Scientist: What is the target, and where does the binder sit?

Colleague: It is a bacterial ribbon-helix-helix domain-containing protein. A helical minibinder of 94 residues is modelled against a patch of its helices and a neighbouring loop. Every structure and outcome here is computed, with no binding measurements behind it.

Scientist: The target sequence is: MPMTTKRANEMKSPVVKRSIVIAGHKTSVSLEDAFWDALKEIALLRRTTLSDLVASIDGGRNHGNLSSAIRLFVLDHYRSRPR

The starting binder, our first running best, is: SIRETADRLRGLIAAVDEENPDQAREIYDAHTELSRLAREQLSPEVFEEKRMAFKAMLAMLEELAQGNVGNYTSEEITALAEAMNELIAEVAAN

Folding the sequences together gives this model.
Amino acid sequence: MPMTTKRANEMKSPVVKRSIVIAGHKTSVSLEDAFWDALKEIALLRRTTLSDLVASIDGGRNHGNLSSAIRLFVLDHYRSRPR
Amino acid sequence: SIRETADRLRGLIAAVDEENPDQAREIYDAHTELSRLAREQLSPEVFEEKRMAFKAMLAMLEELAQGNVGNYTSEEITALAEAMNELIAEVAAN
Repeated sequence: MPMTTKRANEMKSPVVKRSIVIAGHKTSVSLEDAFWDALKEIALLRRTTLSDLVASIDGGRNHGNLSSAIRLFVLDHYRSRPR
Repeated sequence: SIRETADRLRGLIAAVDEENPDQAREIYDAHTELSRLAREQLSPEVFEEKRMAFKAMLAMLEELAQGNVGNYTSEEITALAEAMNELIAEVAAN
């Protein structure tokens, strides 16, 4: 795909590989845009940076599958809200 | 109609084989309809609380409906089902 802009037929949220810096190291995560956007929104609610939130998630799981840890965190966030 | 859609969706989730794309498509379609009804019938404040939850769950369901189950672990698929059931209950209660 030679285009620099988003394709028109990607209105859905496919899994997209992204780079993020965690504790000074560049790391890749593969997430759907909707999960990425949810994570940004949660970081804003907690008055923290996205990098710090991701670092906390990564530290709590201590595994190489960070994308999974993020998805579980986001799904748990929405499941655990009582109101 | 929110209650009817919620009941249908809950039944589909209970009957799903985790790796069946056709069942995932049915769930996706019902979840999309629930989102549309929620936007139209719930207060804006309640819907805004749920909007990102709907979007995240639909993104996973779309990938599953396309046969991309390999993107997810069994733990993630279980968490999706549990989160969907909680969202359904919250929407139907309002």

Where does a candidate with E62N, Q66S and N71S stand against it?

Colleague: Level in predicted binding, so the start stays. On the binder's helix 3, Asn62 rests against target Lys12 as the glutamate did, and position 66 has no lasting contact either way. Binder loop residue 71 only grazes the target before and after.

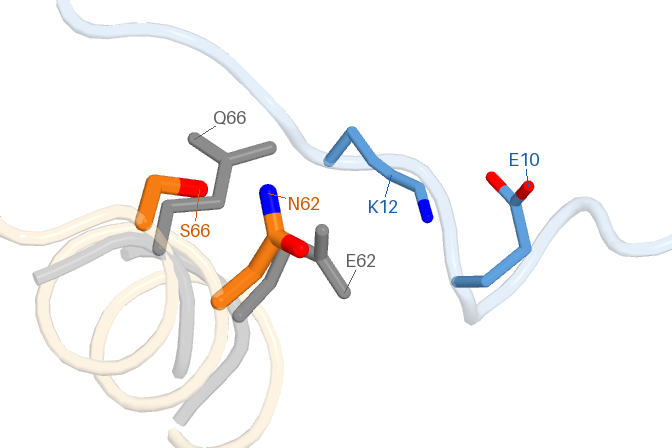
E62N and Q66S near target Glu10 and Lys12, with old side chains gray, new ones orange and target residues blue. Throughout, dashed lines are the polar contacts of just the one model drawn; the description keeps to bonds found in a majority of the models.

Scientist: M60S: keep or toss?

Colleague: Toss; predicted binding is far worse. The binder's Met60, on helix 3, lies against target Phe35, and with serine the binder cannot be placed reliably. A small polar side chain probably leaves that aromatic ring without its hydrophobic partner.

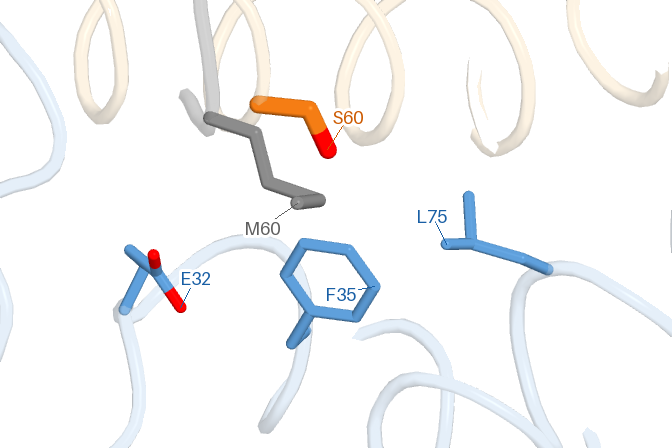
M60S laid onto the earlier pose, with target Glu32, Phe35 and Leu75.

Scientist: Does M52H cost us anything?

Colleague: No, predicted binding holds, though the mutation isn't carried forward. Met52 on binder helix 3 touches target Asp37, Ala38 and Glu41. Histidine keeps the last two, and binder Met57 picks up target Tyr78, so this spot seems accommodating.

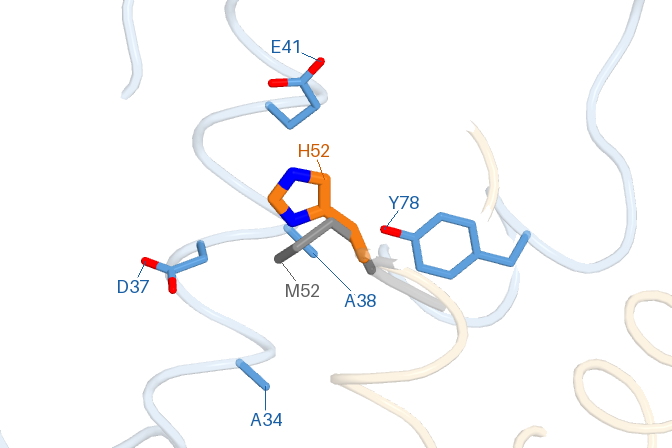
M52H with target Asp37, Ala38, Glu41 and Tyr78.

Scientist: Is the candidate with A59L, E76R and E86Q an improvement?

Colleague: No, it's a large predicted step backward, with no dependable placement. In the running best, binder Ala59 meets target Glu32, Glu76 forms a salt bridge to target Arg71, and Glu86 touches target Arg79. Crowding at 59 or charge repulsion at 76 could be responsible, but the mutations aren't separated.

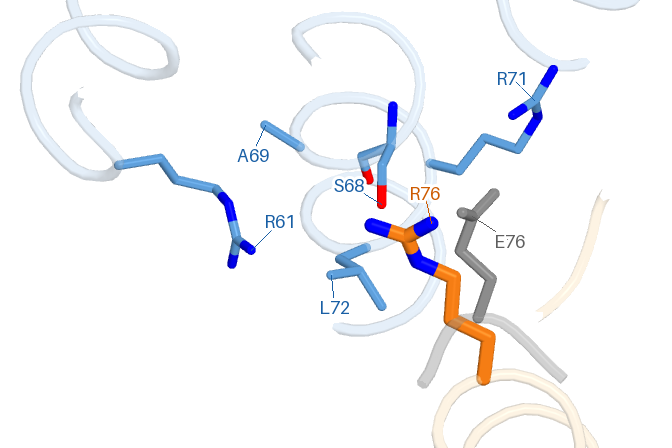
E76R laid onto the earlier pose, with target Ser68, Arg71 and Leu72.

Scientist: How would you classify E63Q: affinity-enhancing, affinity-reducing or neutral?

Colleague: Affinity-enhancing in the prediction, and it becomes the running best. Glu63 on binder helix 3 only skims the target, whereas glutamine hydrogen-bonds to the backbone of target Ser13 and rests on target Val15. Binder Glu62 also gains hydrogen bonds to target Lys12 and Ser13. The amide can donate a hydrogen bond, and removing a negative charge near target Glu32 probably helps too.

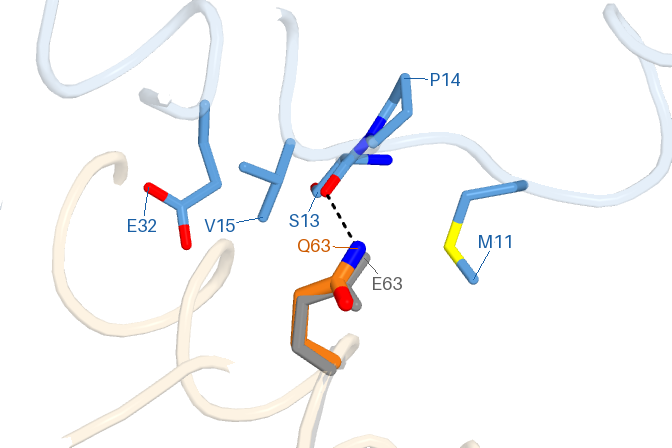
E63Q with target Ser13, Pro14, Val15 and Glu32.

Scientist: Is E62L a favourable change?

Colleague: It is predicted to be neutral, so glutamate stays. Leucine keeps contact with target Lys12 but gives up the hydrogen bonds to it and to target Ser13. Those bonds apparently add little, perhaps because water competes for them.

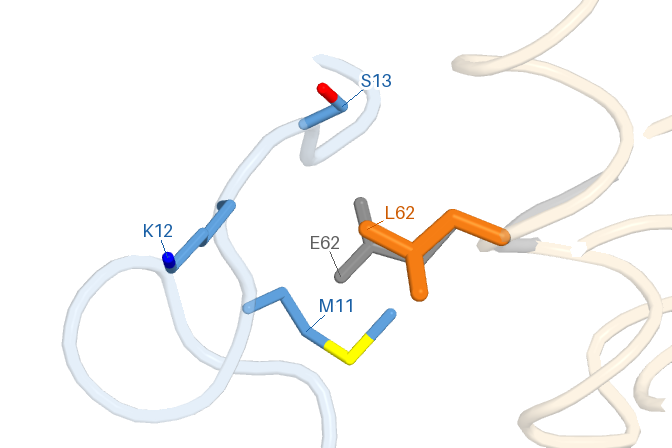
E62L with target Met11, Lys12 and Ser13.

Scientist: Where does A59R stand relative to the running best?

Colleague: Far behind in predicted binding. Ala59 on binder helix 3 sits against target Glu32. Arginine keeps that contact, reaches target Ser13 and even forms a salt bridge with target Asp33, but binder Glu62 loses its hold on target Lys12. The bulk probably disturbs a close fit by more than a salt bridge can repay.

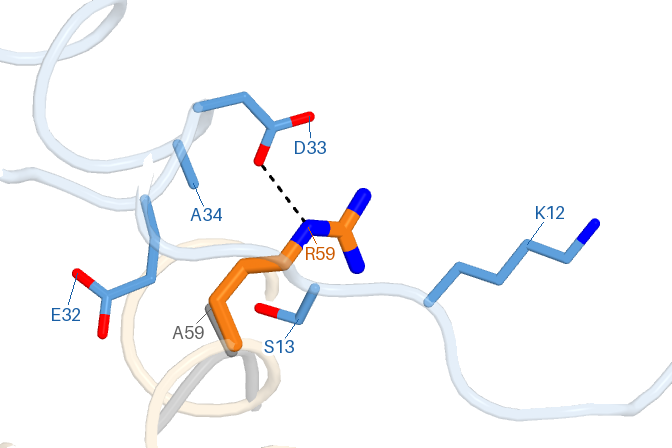
A59R with target Lys12, Ser13, Glu32 and Asp33.

Scientist: A53K, Y72F and A83R together: keep or toss?

Colleague: Toss; modelled binding worsens. Binder residue 53 still touches target Tyr78. In the binder's loop, Phe72 keeps the ring contacts but lacks the hydroxyl that bonded to target Glu32. On binder helix 4, Arg83 pairs with target Asp76 but sits near the positive target Arg79, which loses its salt bridge to binder Glu82. No single mutation can be blamed from this candidate.

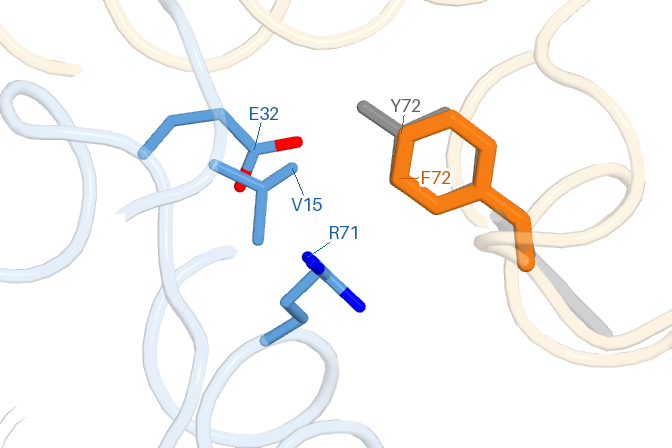
Y72F with target Val15, Glu32 and Arg71.

Scientist: Does E75T cost any binding?

Colleague: No cost is predicted, and no gain, so the running best stands. Either side chain at this helix 4 position leans on target Leu72, which suggests that the contact has no need of a charge.

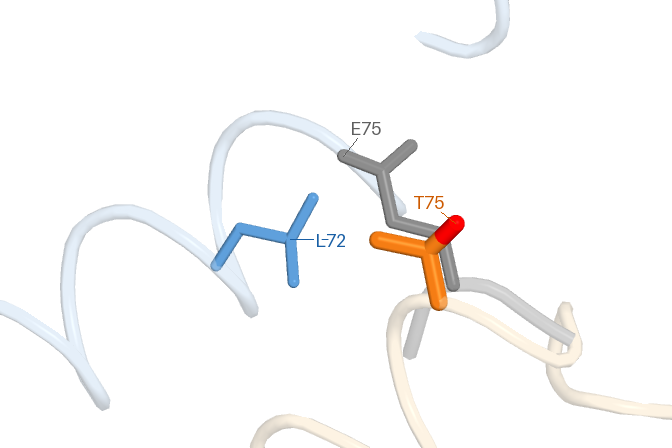
E75T with target Leu72.

Scientist: Is E76I an improvement over the running best?

Colleague: No, it's computed to be on par, and isn't kept. Isoleucine on binder helix 4 still touches target Ser68 and Leu72, but loses the hydrogen bond to Ser68 and the salt bridge to target Arg71. Binder Met57 gains contact with target Tyr78. Nonpolar packing may make up for the lost polar bonds.

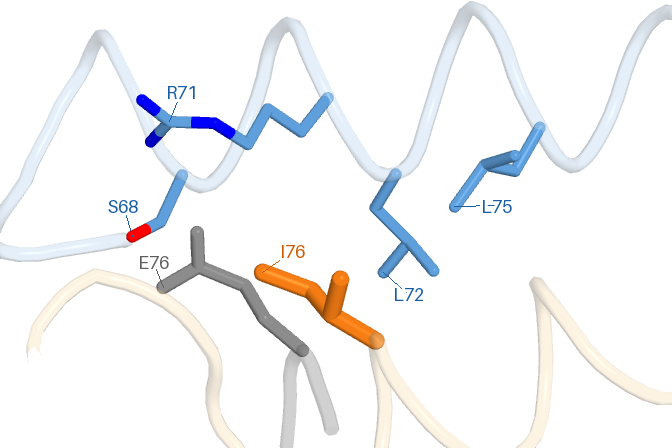
E76I with target Ser68, Arg71, Leu72 and Leu75.

Scientist: How do you classify the candidate with Q63F, Y72F and E75Q?

Colleague: Affinity-reducing, by prediction. Binder Phe63 touches target Met11, Val15 and Glu32 but cannot make glutamine's hydrogen bond to the target backbone. Binder Phe72 loses target Glu32 altogether, while Gln75 stays on target Leu72. The lost hydrogen bonds are plausible causes, though their shares are unknown.

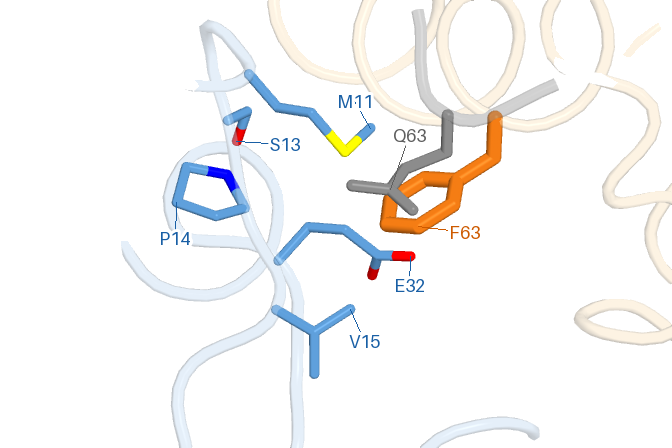
Q63F with target Met11, Ser13, Val15 and Glu32.

Scientist: Could you say whether Y72I is favourable?

Colleague: Unfavourable for predicted binding. Binder Tyr72 hydrogen-bonds to target Glu32 and lies against both it and target Arg71; isoleucine hardly reaches the arginine. New contacts from binder Met60 and Gln63 don't compensate. This isolates the tyrosine, whose reach and hydroxyl probably suit that charged pair.

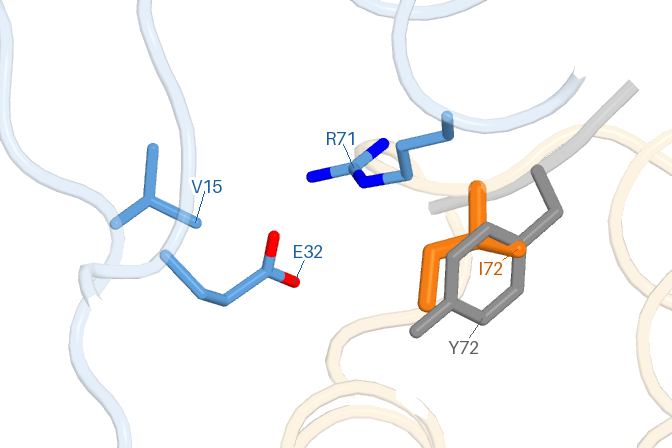
Y72I with target Val15, Glu32 and Arg71.

Scientist: Where does E48A with E62S stand?

Colleague: Level with the running best in the predictions, so neither is kept. Position 48 on binder helix 3 makes no consistent contact in either form. Binder Ser62 bonds to the target backbone at Met11 and Lys12 instead of Lys12 and Ser13, and binder Gln66 adds a bond there. That target loop seems to accept several arrangements.

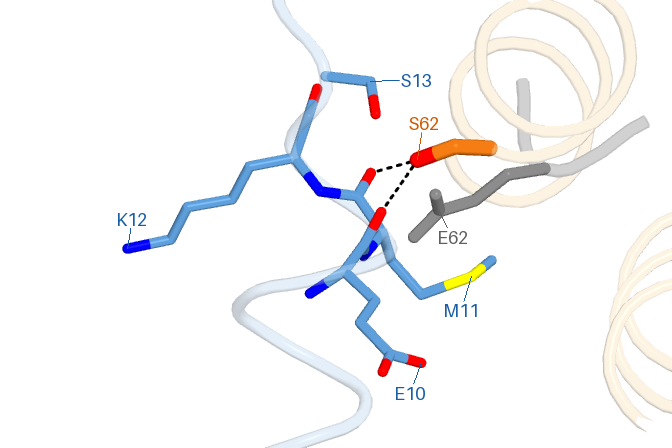
E62S with target Met11, Lys12 and Ser13.

Scientist: K50R, M52L and E82F: keep or toss?

Colleague: Either, since predicted binding is unaffected; we stay with the running best. Binder residue 50 loses a faint contact with target Arg81, and residue 52 shifts from target Asp37 and Ala38 to Glu41. On binder helix 4, Phe82 touches target Arg79 without the former salt bridge, which looks dispensable in this combination.

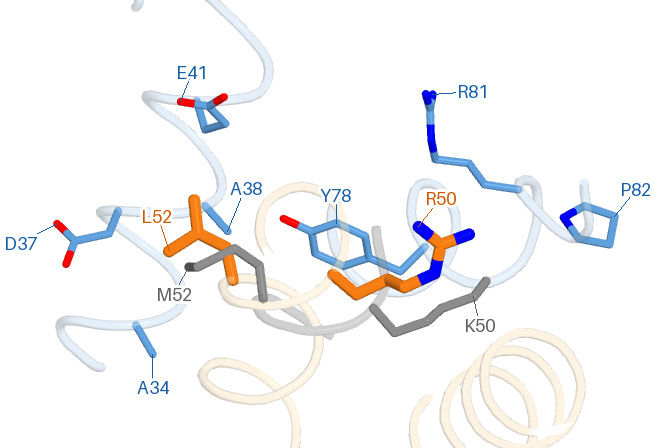
M52L and K50R with target Asp37, Ala38, Glu41 and Arg81.

Scientist: Do A56V and A79V cost us anything?

Colleague: No, they gain predicted binding, and both join Gln63 in the running best. On binder helix 3, residue 56 extends from target Phe35 to Ala34 and Val74 as well. On helix 4, residue 79 adds target Leu72 to Leu75, although binder Ala83 loses the latter. Slightly larger hydrophobic side chains probably fill this nonpolar patch better, and the credit belongs to the pair.

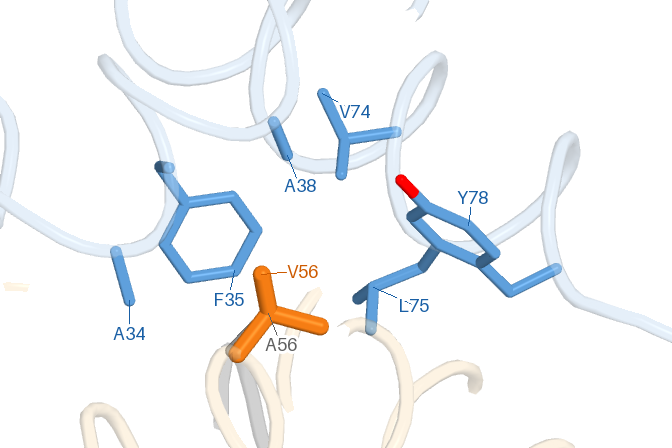
A56V with target Ala34, Phe35, Val74 and Leu75.

Scientist: Is E86Q an improvement on that?

Colleague: No, predicted binding is on par, and glutamate stays. Gln86 on binder helix 4 still lies against target Arg79 but loses the salt bridge. Contacts gained elsewhere, including binder Val56 with target Tyr78, may offset it, or the bridge may simply be worth little.

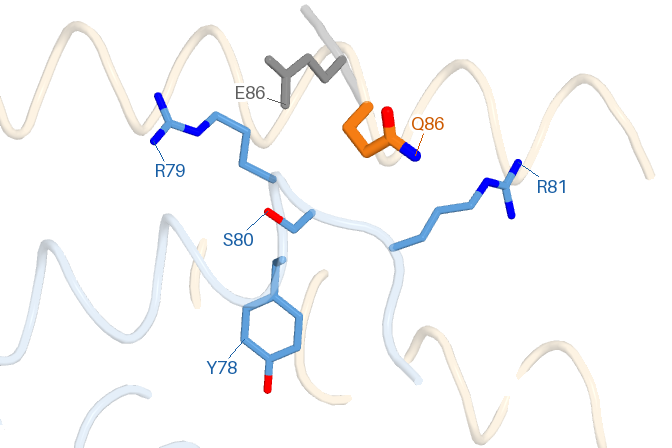
E86Q with target Tyr78, Arg79 and Ser80.

Scientist: How would you classify E62Y, A83R and E90A together?

Colleague: Affinity-enhancing as modelled, and all three are carried forward. Binder Tyr62 adds target Glu10 to its contacts with Lys12 and Ser13, and Arg25 and Tyr28 on binder helix 2 now engage that glutamate too. Binder Arg83 reaches target Leu75, despite the like charge of target Arg79 nearby, while residue 90 goes from no stable contact to brushing target Ser80. A broader interface may outweigh losses such as binder Glu82's salt bridge, but no mutation is isolated.

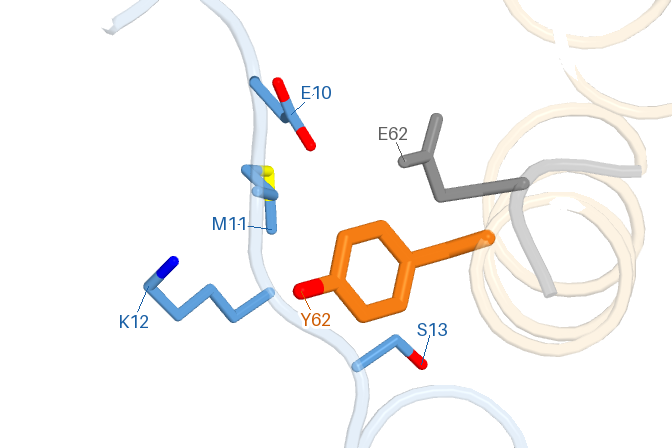
E62Y with target Glu10, Lys12 and Ser13.

Scientist: Is the combination of Y62N, N68G and E86D favourable?

Colleague: No, it's predicted to be unfavourable. Binder Asn62 bonds to the backbone of target Lys12 but loses target Glu10, as do binder Arg25 and Tyr28. Binder Asp86 trades the salt bridge with target Arg79 for contact with Ser80, and binder loop position 68 stays out of the interface. Since E86Q was tolerated, I suspect the lost ring, though that is an inference.

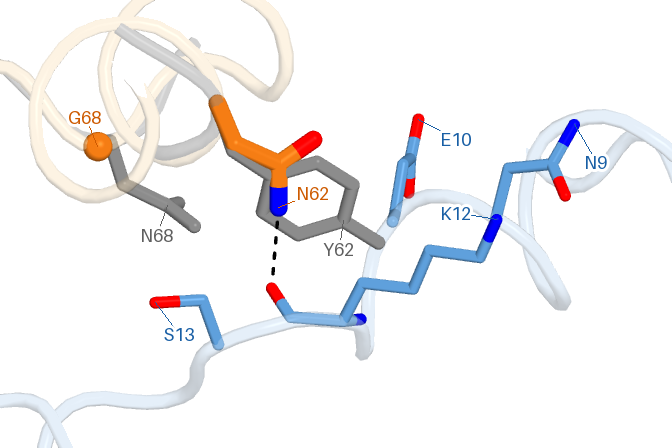
Y62N and N68G, with the old binder laid onto the new pose, near target Glu10, Lys12 and Ser13.

Scientist: Where does the candidate with Y28W, M60K and Y62E stand?

Colleague: Far behind in predicted binding, with no trustworthy pose to inspect. In the running best, binder Tyr28 and Tyr62 both touch target Glu10, and Met60 covers target Phe35. A charge against that ring is probably costly, in keeping with M60S, but the other mutations may contribute.

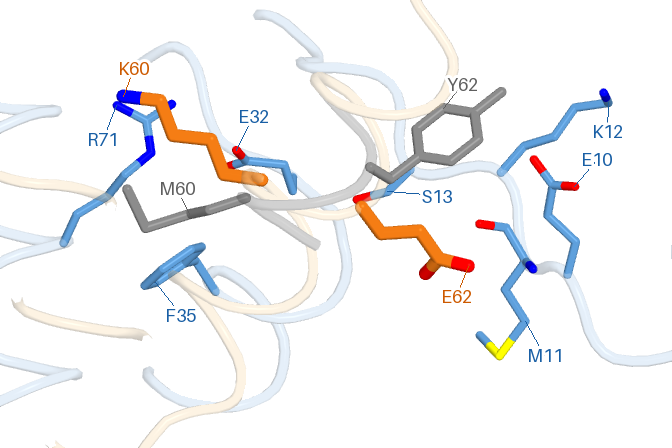
Y62E and M60K laid onto the earlier pose, with target Glu10, Lys12, Ser13 and Phe35.

Scientist: Which design comes out best overall?

Colleague: The one carrying A56V, E62Y, E63Q, A79V, A83R and E90A. It is predicted to bind far better than the start, with a confidently modelled interface. Its sequence is: SIRETADRLRGLIAAVDEENPDQAREIYDAHTELSRLAREQLSPEVFEEKRMAFKVMLAMLYQLAQGNVGNYTSEEITVLAERMNELIAAVAAN

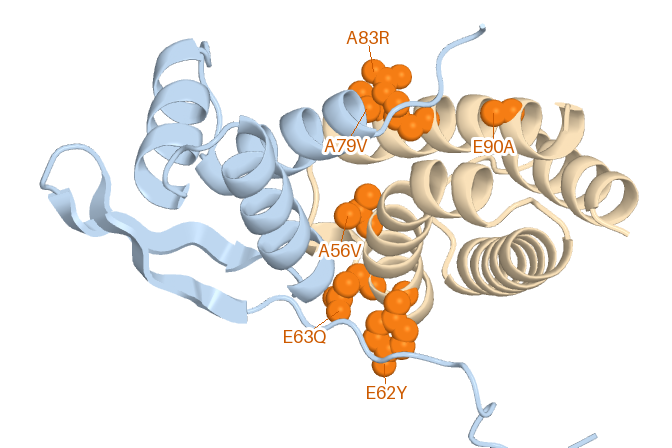
The final complex, with the target pale blue, the binder pale orange and side chains that differ from the start as orange spheres.

Scientist: So what does this target want from a binder?

Colleague: The predictions favour a hydrophobic centre over target Phe35, Leu72, Val74 and Leu75, supplied by binder Met60 and the pair of valines at 56 and 79. Beside it they favour a small residue at binder position 59, Gln63 to hydrogen-bond with the backbone of target Ser13, and Tyr72 to meet target Glu32 and Arg71. Binder Tyr62 extends the interface toward target Glu10, though its benefit appears only together with Arg83 and Ala90.

Binder positions 52, 75, 76, 82 and 86 each accept some substitution, so the salt bridges made by the last three seem negotiable. The predictions argue against a small polar or charged residue at 60, bulk at 59 and replacing the tyrosine at 72. Phenylalanine at 63 and arginine at 76 also deserve caution, although each fares poorly only as part of a combination and neither is tried alone.